Shaping a nanobody against a bacterial CBS domain-containing protein

A glutamate sits on a helix of the target, a bacterial CBS domain-containing protein, with arginines to one side and nonpolar side chains nearby. The binder facing it is a nanobody. Every structure and outcome here reflects how a predictive model sees the interface, and none comes from an experiment.

The target sequence is: MHTVKQILGQKESNEIWSIEPDATVLEAIQAMADKRAGALLVMEGSALKGIISERDYAREVILKGRSSKDTLVEEIMSTKLITAPSTQSVDASLAIMSTNHIRHLPIVDDDTVIGVLSLGDLVKDVISDQQSTIEQLENYIRG

The starting nanobody is: DVQLVESGGGLVQPGGSLRLSCAASESISSIPVVAWYRQGPGEQRELVAVILSDGDADYADSVKGRFTISRDNAKNMVYLLMSNLRPEDTAVYYCNRDIDGPWGQGTQVTVSS

Here is the predicted structure of the unmutated complex.
Amino acid sequence: MHTVKQILGQKESNEIWSIEPDATVLEAIQAMADKRAGALLVMEGSALKGIISERDYAREVILKGRSSKDTLVEEIMSTKLITAPSTQSVDASLAIMSTNHIRHLPIVDDDTVIGVLSLGDLVKDVISDQQSTIEQLENYIRG
Amino acid sequence: DVQLVESGGGLVQPGGSLRLSCAASESISSIPVVAWYRQGPGEQRELVAVILSDGDADYADSVKGRFTISRDNAKNMVYLLMSNLRPEDTAVYYCNRDIDGPWGQGTQVTVSS
């Protein structure tokens, strides 16, 4: 059973991408494109205020015919702050994300954001773990 | 910058189908959100469909159930499959990565009996 801490340690990059609440949505979507990230944490200083995602942009700006230049991040960001500690299991984290319909989970220890995991990060770990188990069993049988 | 080029427009009869293509000049995997827009004669440009980097999509109510947007990152393509076309779907169709960005020439779709 892997924990979220283990998954964060296995990522090639554990960079945390953030943006201010009074930034424009245009700035946010440009930052997401530059960083190849599906979401950004919305931070005011060290305080986590929300999350803004490609989905928020599509549904709250594009579909509603709003201008990304004239819309602030705080106007469309998700303020439903569902987080997990680094000791949380992968399975529990997937359940939390499914129940709350979120695709990005900030990892917070002692009020400090230490990373962000996507649904894809957690699913990749489940798949990789299954492959490793199969390989270990095959090697044992042959060995 | 990545350039997006529209193609696949034409003349079709009501009830017909047409597939539009949006070709990217570079890897489309670096464009997290791509949308199709259209502008009819004397009308304002309006959103038709949007697709996210993971393939999830949303549609304007006027085309929901009739149009399907898809992306093929390996081929650097975004598609709009239009079915059960109506005369009111007549427009120039554009794909764009930024609602405020520069617009291409688009591709004309004409639905007429």

Residues are numbered sequentially along each chain, not by an antibody scheme. At the start, binder Pro32 and Val33 in CDR1 and Leu52 and Ser53 in CDR2 surround that glutamate, target Glu54. Binder Leu47 and Val50 cover target Ile62 and Leu63, binder Asp56 and Asp58 pair with target arginines, and Asp100 in CDR3 meets target Lys69. Each round makes swaps in the binder and is compared with the template, the best design so far.

Round 1 tries Pro32Trp + Asp56Gln, and computed binding goes down. Proline rests against target Ala33 and Glu54, whereas tryptophan only grazes Glu54. Glutamine trades salt bridges with target Arg55 and Arg59 for hydrogen bonds to Arg55 and Arg103. Either loss could be responsible.

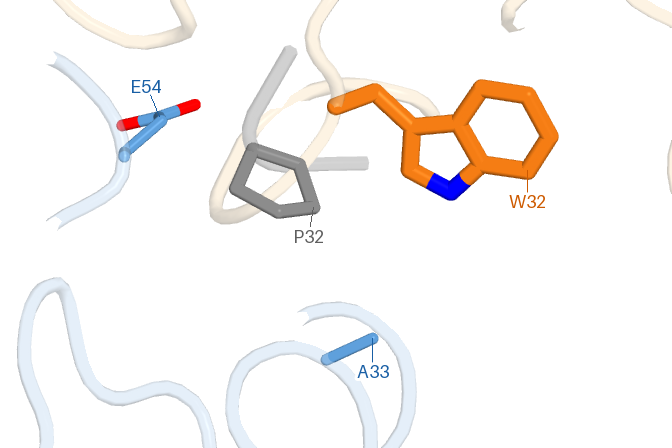
Pro32Trp is shown near target Ala33 and Glu54, with the old side chain gray, the new one orange and target residues blue. These views use one predicted model apiece and draw its polar contacts as dashes; the discussion ignores those that don't recur across predictions.

In round 2, Asp98Arg is expected to reduce affinity sharply. This CDR3 aspartate only brushes target Leu26, Tyr57 and Ser68, yet with arginine the model cannot place the binder reliably. A lightly touching residue may still occupy a space that cannot take a long, positive side chain.

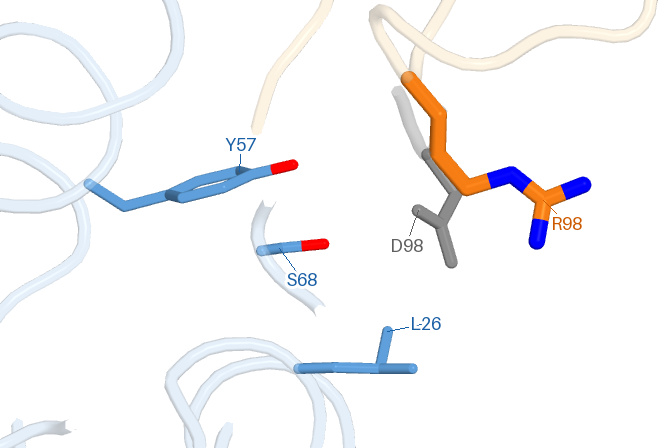
Asp98Arg is shown with target Leu26, Tyr57 and Ser68.

With Val50Trp + Asp98Val in round 3, computed binding goes down steeply. No dependable complex emerges. Tryptophan may be too big for valine's place against target Ile62 and Leu63, or position 98 may need its polar group.

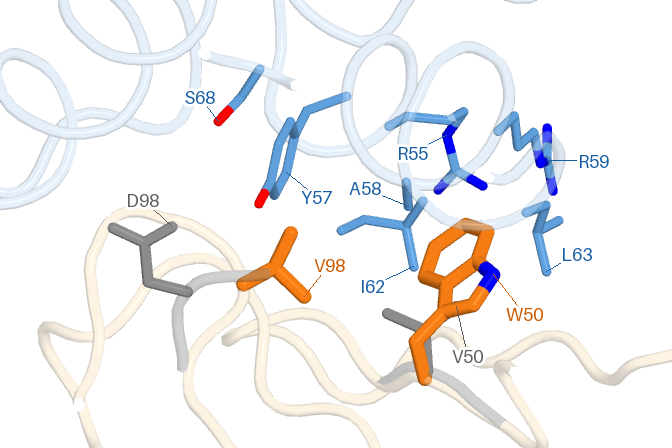
Val50Trp + Asp98Val is laid onto the template's pose, near target Tyr57, Ile62, Leu63 and Ser68.

Round 4 brings Pro32Val + Val33Tyr, which is expected to reduce affinity greatly. Again the binder's position becomes uncertain. Binder Val33 lies against target Glu54 and Tyr57, where a ring could cause crowding, though replacing the rigid proline may also unsettle CDR1.

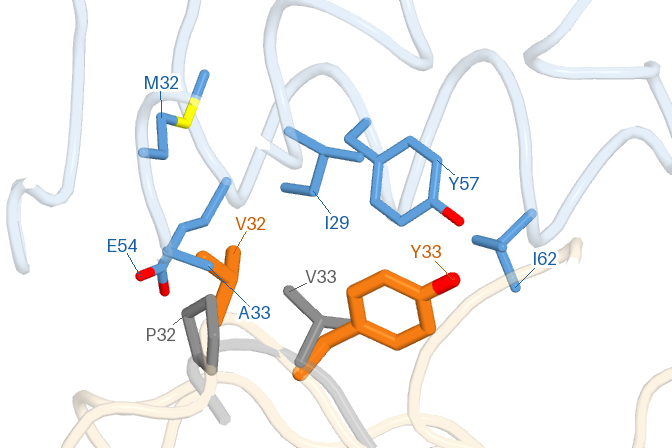
Pro32Val + Val33Tyr is laid onto the template's pose, near target Ala33, Glu54 and Tyr57.

Round 5 tests Pro32Arg, and computed binding goes up. Arginine keeps proline's contacts with target Ala33 and Glu54, reaches Arg36, hydrogen-bonds to the Ala37 backbone and forms a salt bridge with Glu54. Its slender stem and charged tip seem to suit a surface offering both nonpolar contact and oxygen partners. The swap enters the template.

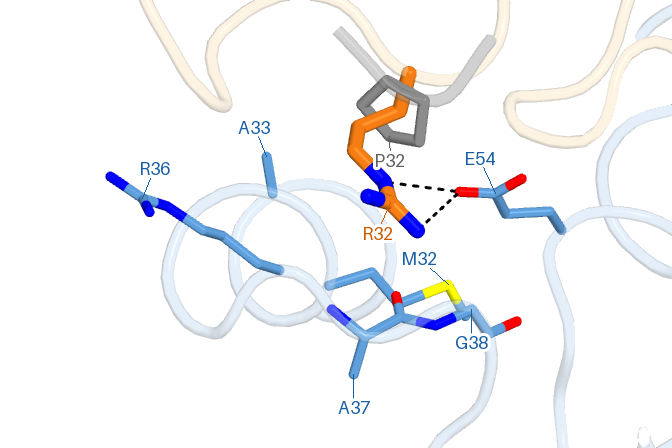
Pro32Arg is shown with target Ala33, Arg36, Ala37 and Glu54.

Asp58Phe, in round 6, is expected to enhance affinity. The salt bridge to target Arg59 goes, but the ring lies across target Ala58, Arg59 and Leu63, while binder Val50 loses touch with Leu63. Covering this largely nonpolar patch, including arginine's hydrocarbon stem, is probably worth more than the ion pair. Phe58 is carried forward.

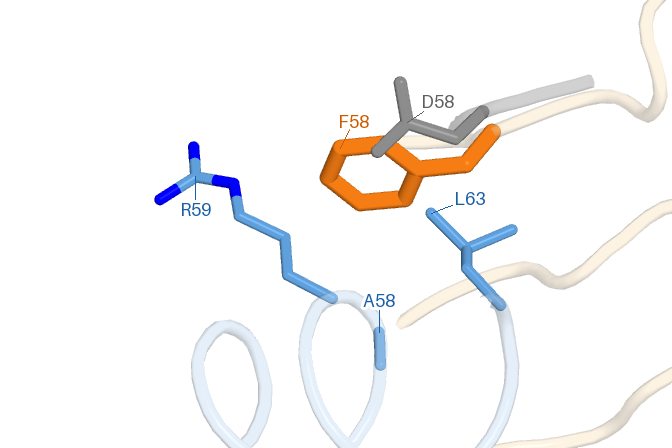
Asp58Phe is shown with target Ala58, Arg59 and Leu63.

For Asp56Glu in round 7, computed binding stays about level. The template's aspartate now pairs with target Arg55 and Arg103. Glutamate keeps those bridges and leans on Arg55, but binder Asp54 loses its own bridge to that arginine. The changes may cancel, and Asp56 stays.

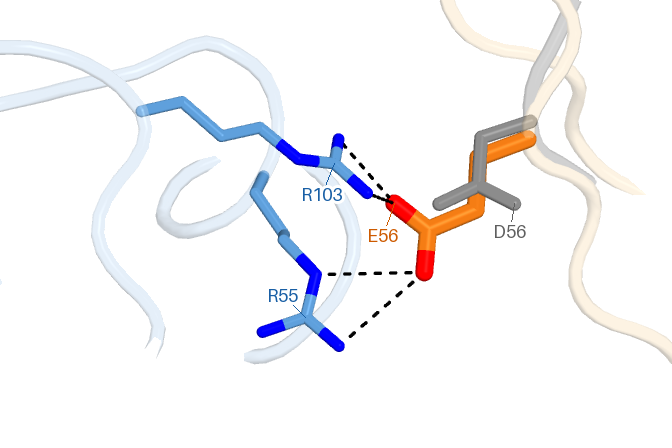
Asp56Glu is shown with target Arg55 and Arg103.

Round 8 makes Leu52Tyr, and computed binding goes down a long way. Leucine nestles against target Glu54 and Arg55, while tyrosine shifts to Arg55 and Ala58. Binder Phe58 loses target Ala58, and binder Arg32 loses target Arg36. The larger ring appears to displace useful neighbors.

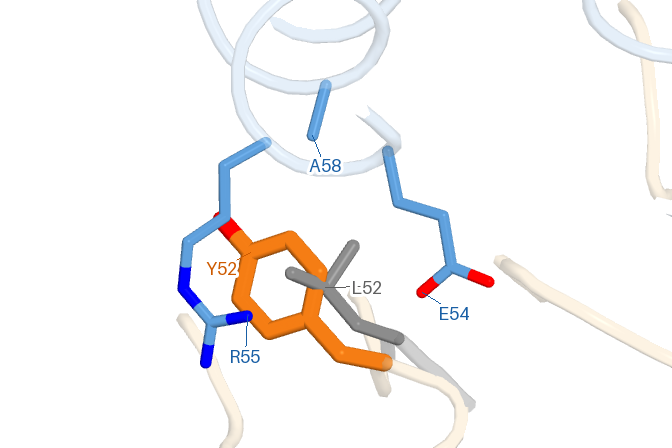
Leu52Tyr is shown with target Glu54, Arg55 and Ala58.

In round 9, Leu52Phe + Phe58Ile is expected to reduce affinity substantially. Phenylalanine at 52 keeps leucine's contacts and adds target Ala58, but isoleucine at 58 reaches only Leu63, giving up Ala58 and Arg59. Binder Asp98 also leaves target Ile29. Crowding at 52 and poorer coverage at 58 are both plausible causes.

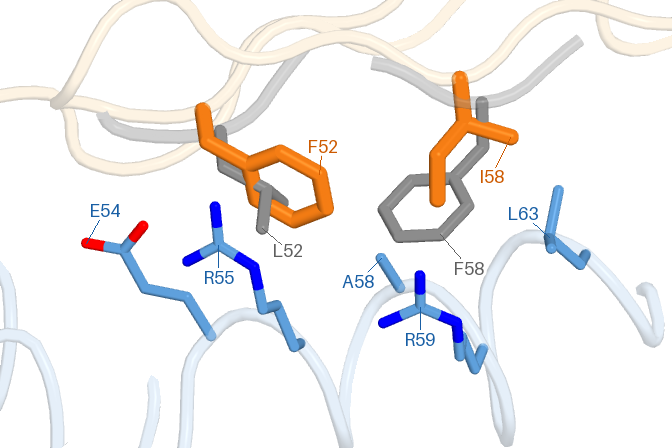
Leu52Phe + Phe58Ile is shown with target Glu54, Arg55, Ala58, Arg59 and Leu63.

Round 10 pairs Asp56His + Asp100Gln, and computed binding goes down. Histidine touches and hydrogen-bonds to target Arg55, but the salt bridges vanish. Binder Asp100 hydrogen-bonds to target Ser67 and Ser68 and to the backbone of Ser68 and Lys69, whereas glutamine merely rests on Ser67, perhaps too long to fit that loop. The cost cannot be divided between the swaps.

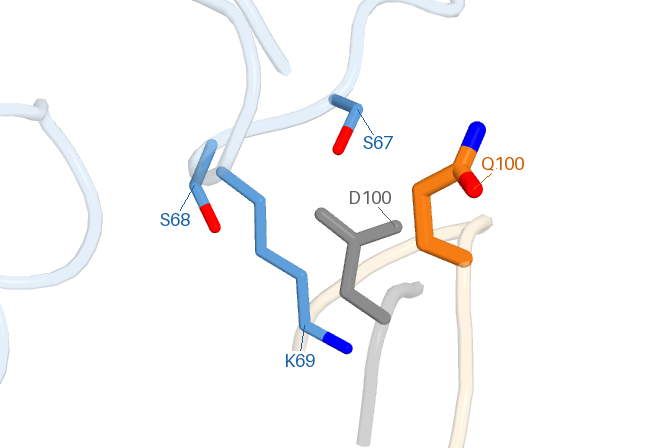
Asp100Gln is shown with target Ser67, Ser68 and Lys69.

Val33Phe, in round 11, is expected to reduce affinity severely. Valine's fit against target Glu54 and Tyr57 gives way to a complex the model cannot settle. This lone swap supports the suspicion from round 4 that position 33 lacks room for a ring.

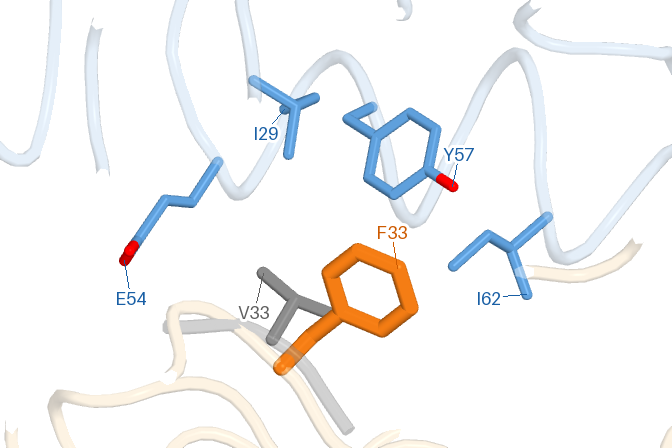
Val33Phe is shown with target Ile29, Glu54, Tyr57 and Ile62.

With Arg32Lys + Asp56Gly in round 12, computed binding goes down. Lysine preserves the salt bridge to target Glu54 but misses Arg36. Glycine gives up the bridges to target Arg55 and Arg103 and scarcely reaches Arg55. Every variant lacking an acid at 56 has fared worse, which suggests the charge matters, although each carries another swap.

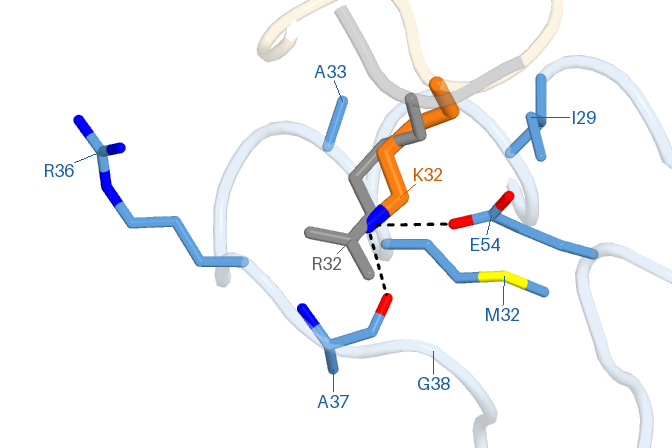
Arg32Lys is shown with target Met32, Ala33, Arg36, Ala37 and Glu54.

Round 13 introduces Asp100Asn + Gly101Tyr, which is expected to enhance affinity. Asparagine keeps the hydrogen bonds to target Ser67 and Ser68, gives up those to the backbone and gains contact with Leu26. Tyrosine also meets Leu26, where glycine made no lasting contact, and binder Ile99 settles against target Ser67. Covering the leucine while still engaging the serines may explain the gain, but neither swap can claim it alone. Both join the template.

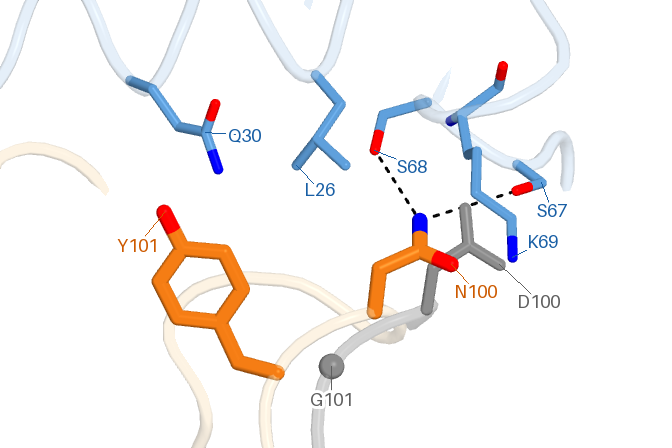
Asp100Asn + Gly101Tyr is shown with target Leu26, Ser67, Ser68 and Lys69.

In round 14, Leu52Ile + Asp56Glu is expected to leave affinity essentially unchanged. Isoleucine touches target Glu54 and Arg55 as leucine does, and glutamate again keeps its salt bridges while binder Asp54 loses its own. Preserving size at 52 and charge at 56 seems to be tolerated, and the template stands.

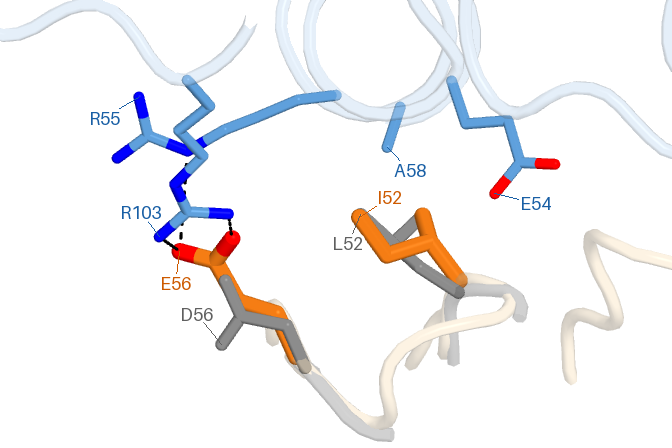
Leu52Ile + Asp56Glu is shown with target Glu54, Arg55, Ala58 and Arg103.

Round 15 applies Arg32Pro + Asn100Asp, and computed binding goes down. Both swaps restore starting residues. Proline touches target Ile29 and Ala33, losing Met32, Arg36, Ala37 and the bridge to Glu54. Aspartate regains its backbone hydrogen bonds but leaves target Leu26. Given round 5, losing the arginine probably contributes, so asparagine's own value remains open.

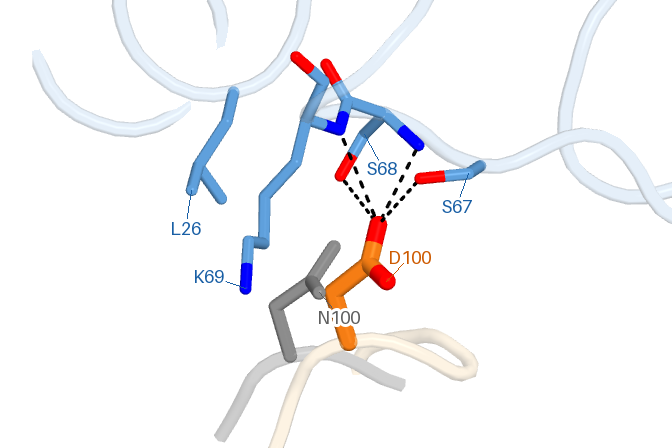
Asn100Asp is shown with target Leu26, Ser67, Ser68 and Lys69.

For Val50Asn + Tyr59Arg in round 16, computed binding goes down heavily. Asparagine stays against target Ile62 and adds a hydrogen bond to the Ala58 backbone, while arginine loses tyrosine's faint contact with Leu63. Binder Arg32 slips off target Arg36 and Ala37, and binder Val33 off target Glu54. Burying a polar group beside Ile62 may be costly, but these contacts only partly explain so large a fall.

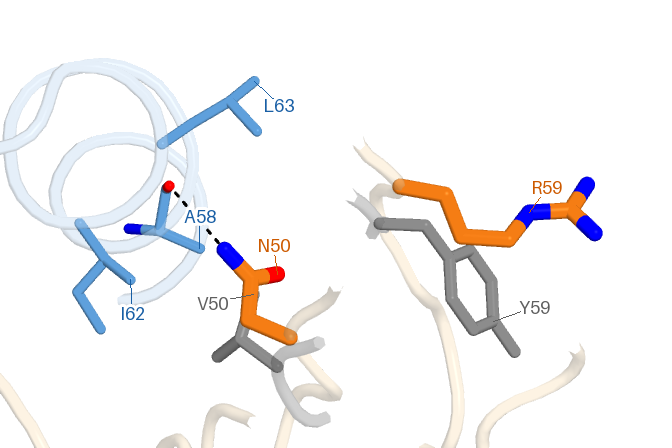
Val50Asn + Tyr59Arg is shown with target Ala58, Ile62 and Leu63.

The best design is the template from round 13, carrying Pro32Arg + Asp58Phe + Asp100Asn + Gly101Tyr. Its interface is modelled with confidence, and its computed binding is far above that of the starting nanobody.

Its sequence is: DVQLVESGGGLVQPGGSLRLSCAASESISSIRVVAWYRQGPGEQRELVAVILSDGDAFYADSVKGRFTISRDNAKNMVYLLMSNLRPEDTAVYYCNRDINYPWGQGTQVTVSS

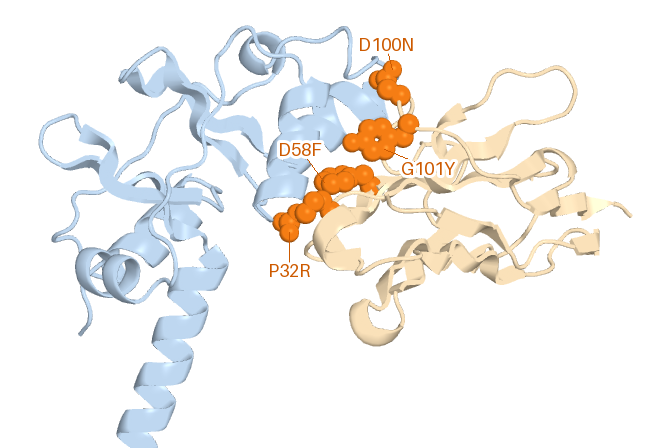
The final complex is shown with the target pale blue, the binder pale orange and the side chains that differ from the start as orange spheres.

Around target Glu54, the predictions favor arginine at binder position 32 for reach and charge, a compact valine at 33, and leucine or isoleucine at 52, with binder Ser53 supplying hydrogen bonds. Target Arg55 and Arg103 appear to want an acid of either length at binder position 56. The patch formed by target Ala58, Arg59, Ile62 and Leu63 is best served by phenylalanine at binder position 58, alongside the nonpolar Leu47 and Val50.

In CDR3, the predictions favor keeping Asp98, which ends up hydrogen-bonded to target Tyr57 and Ser68, and combining Asn100 with Tyr101 to engage the target's serines and cover Leu26. They argue against aromatic rings at binder positions 33 and 52 and arginine at 98. Less certainly, since the evidence comes from paired swaps, they discourage a bulky or polar residue at 50, glutamine at 100 and removing the negative charge at 56.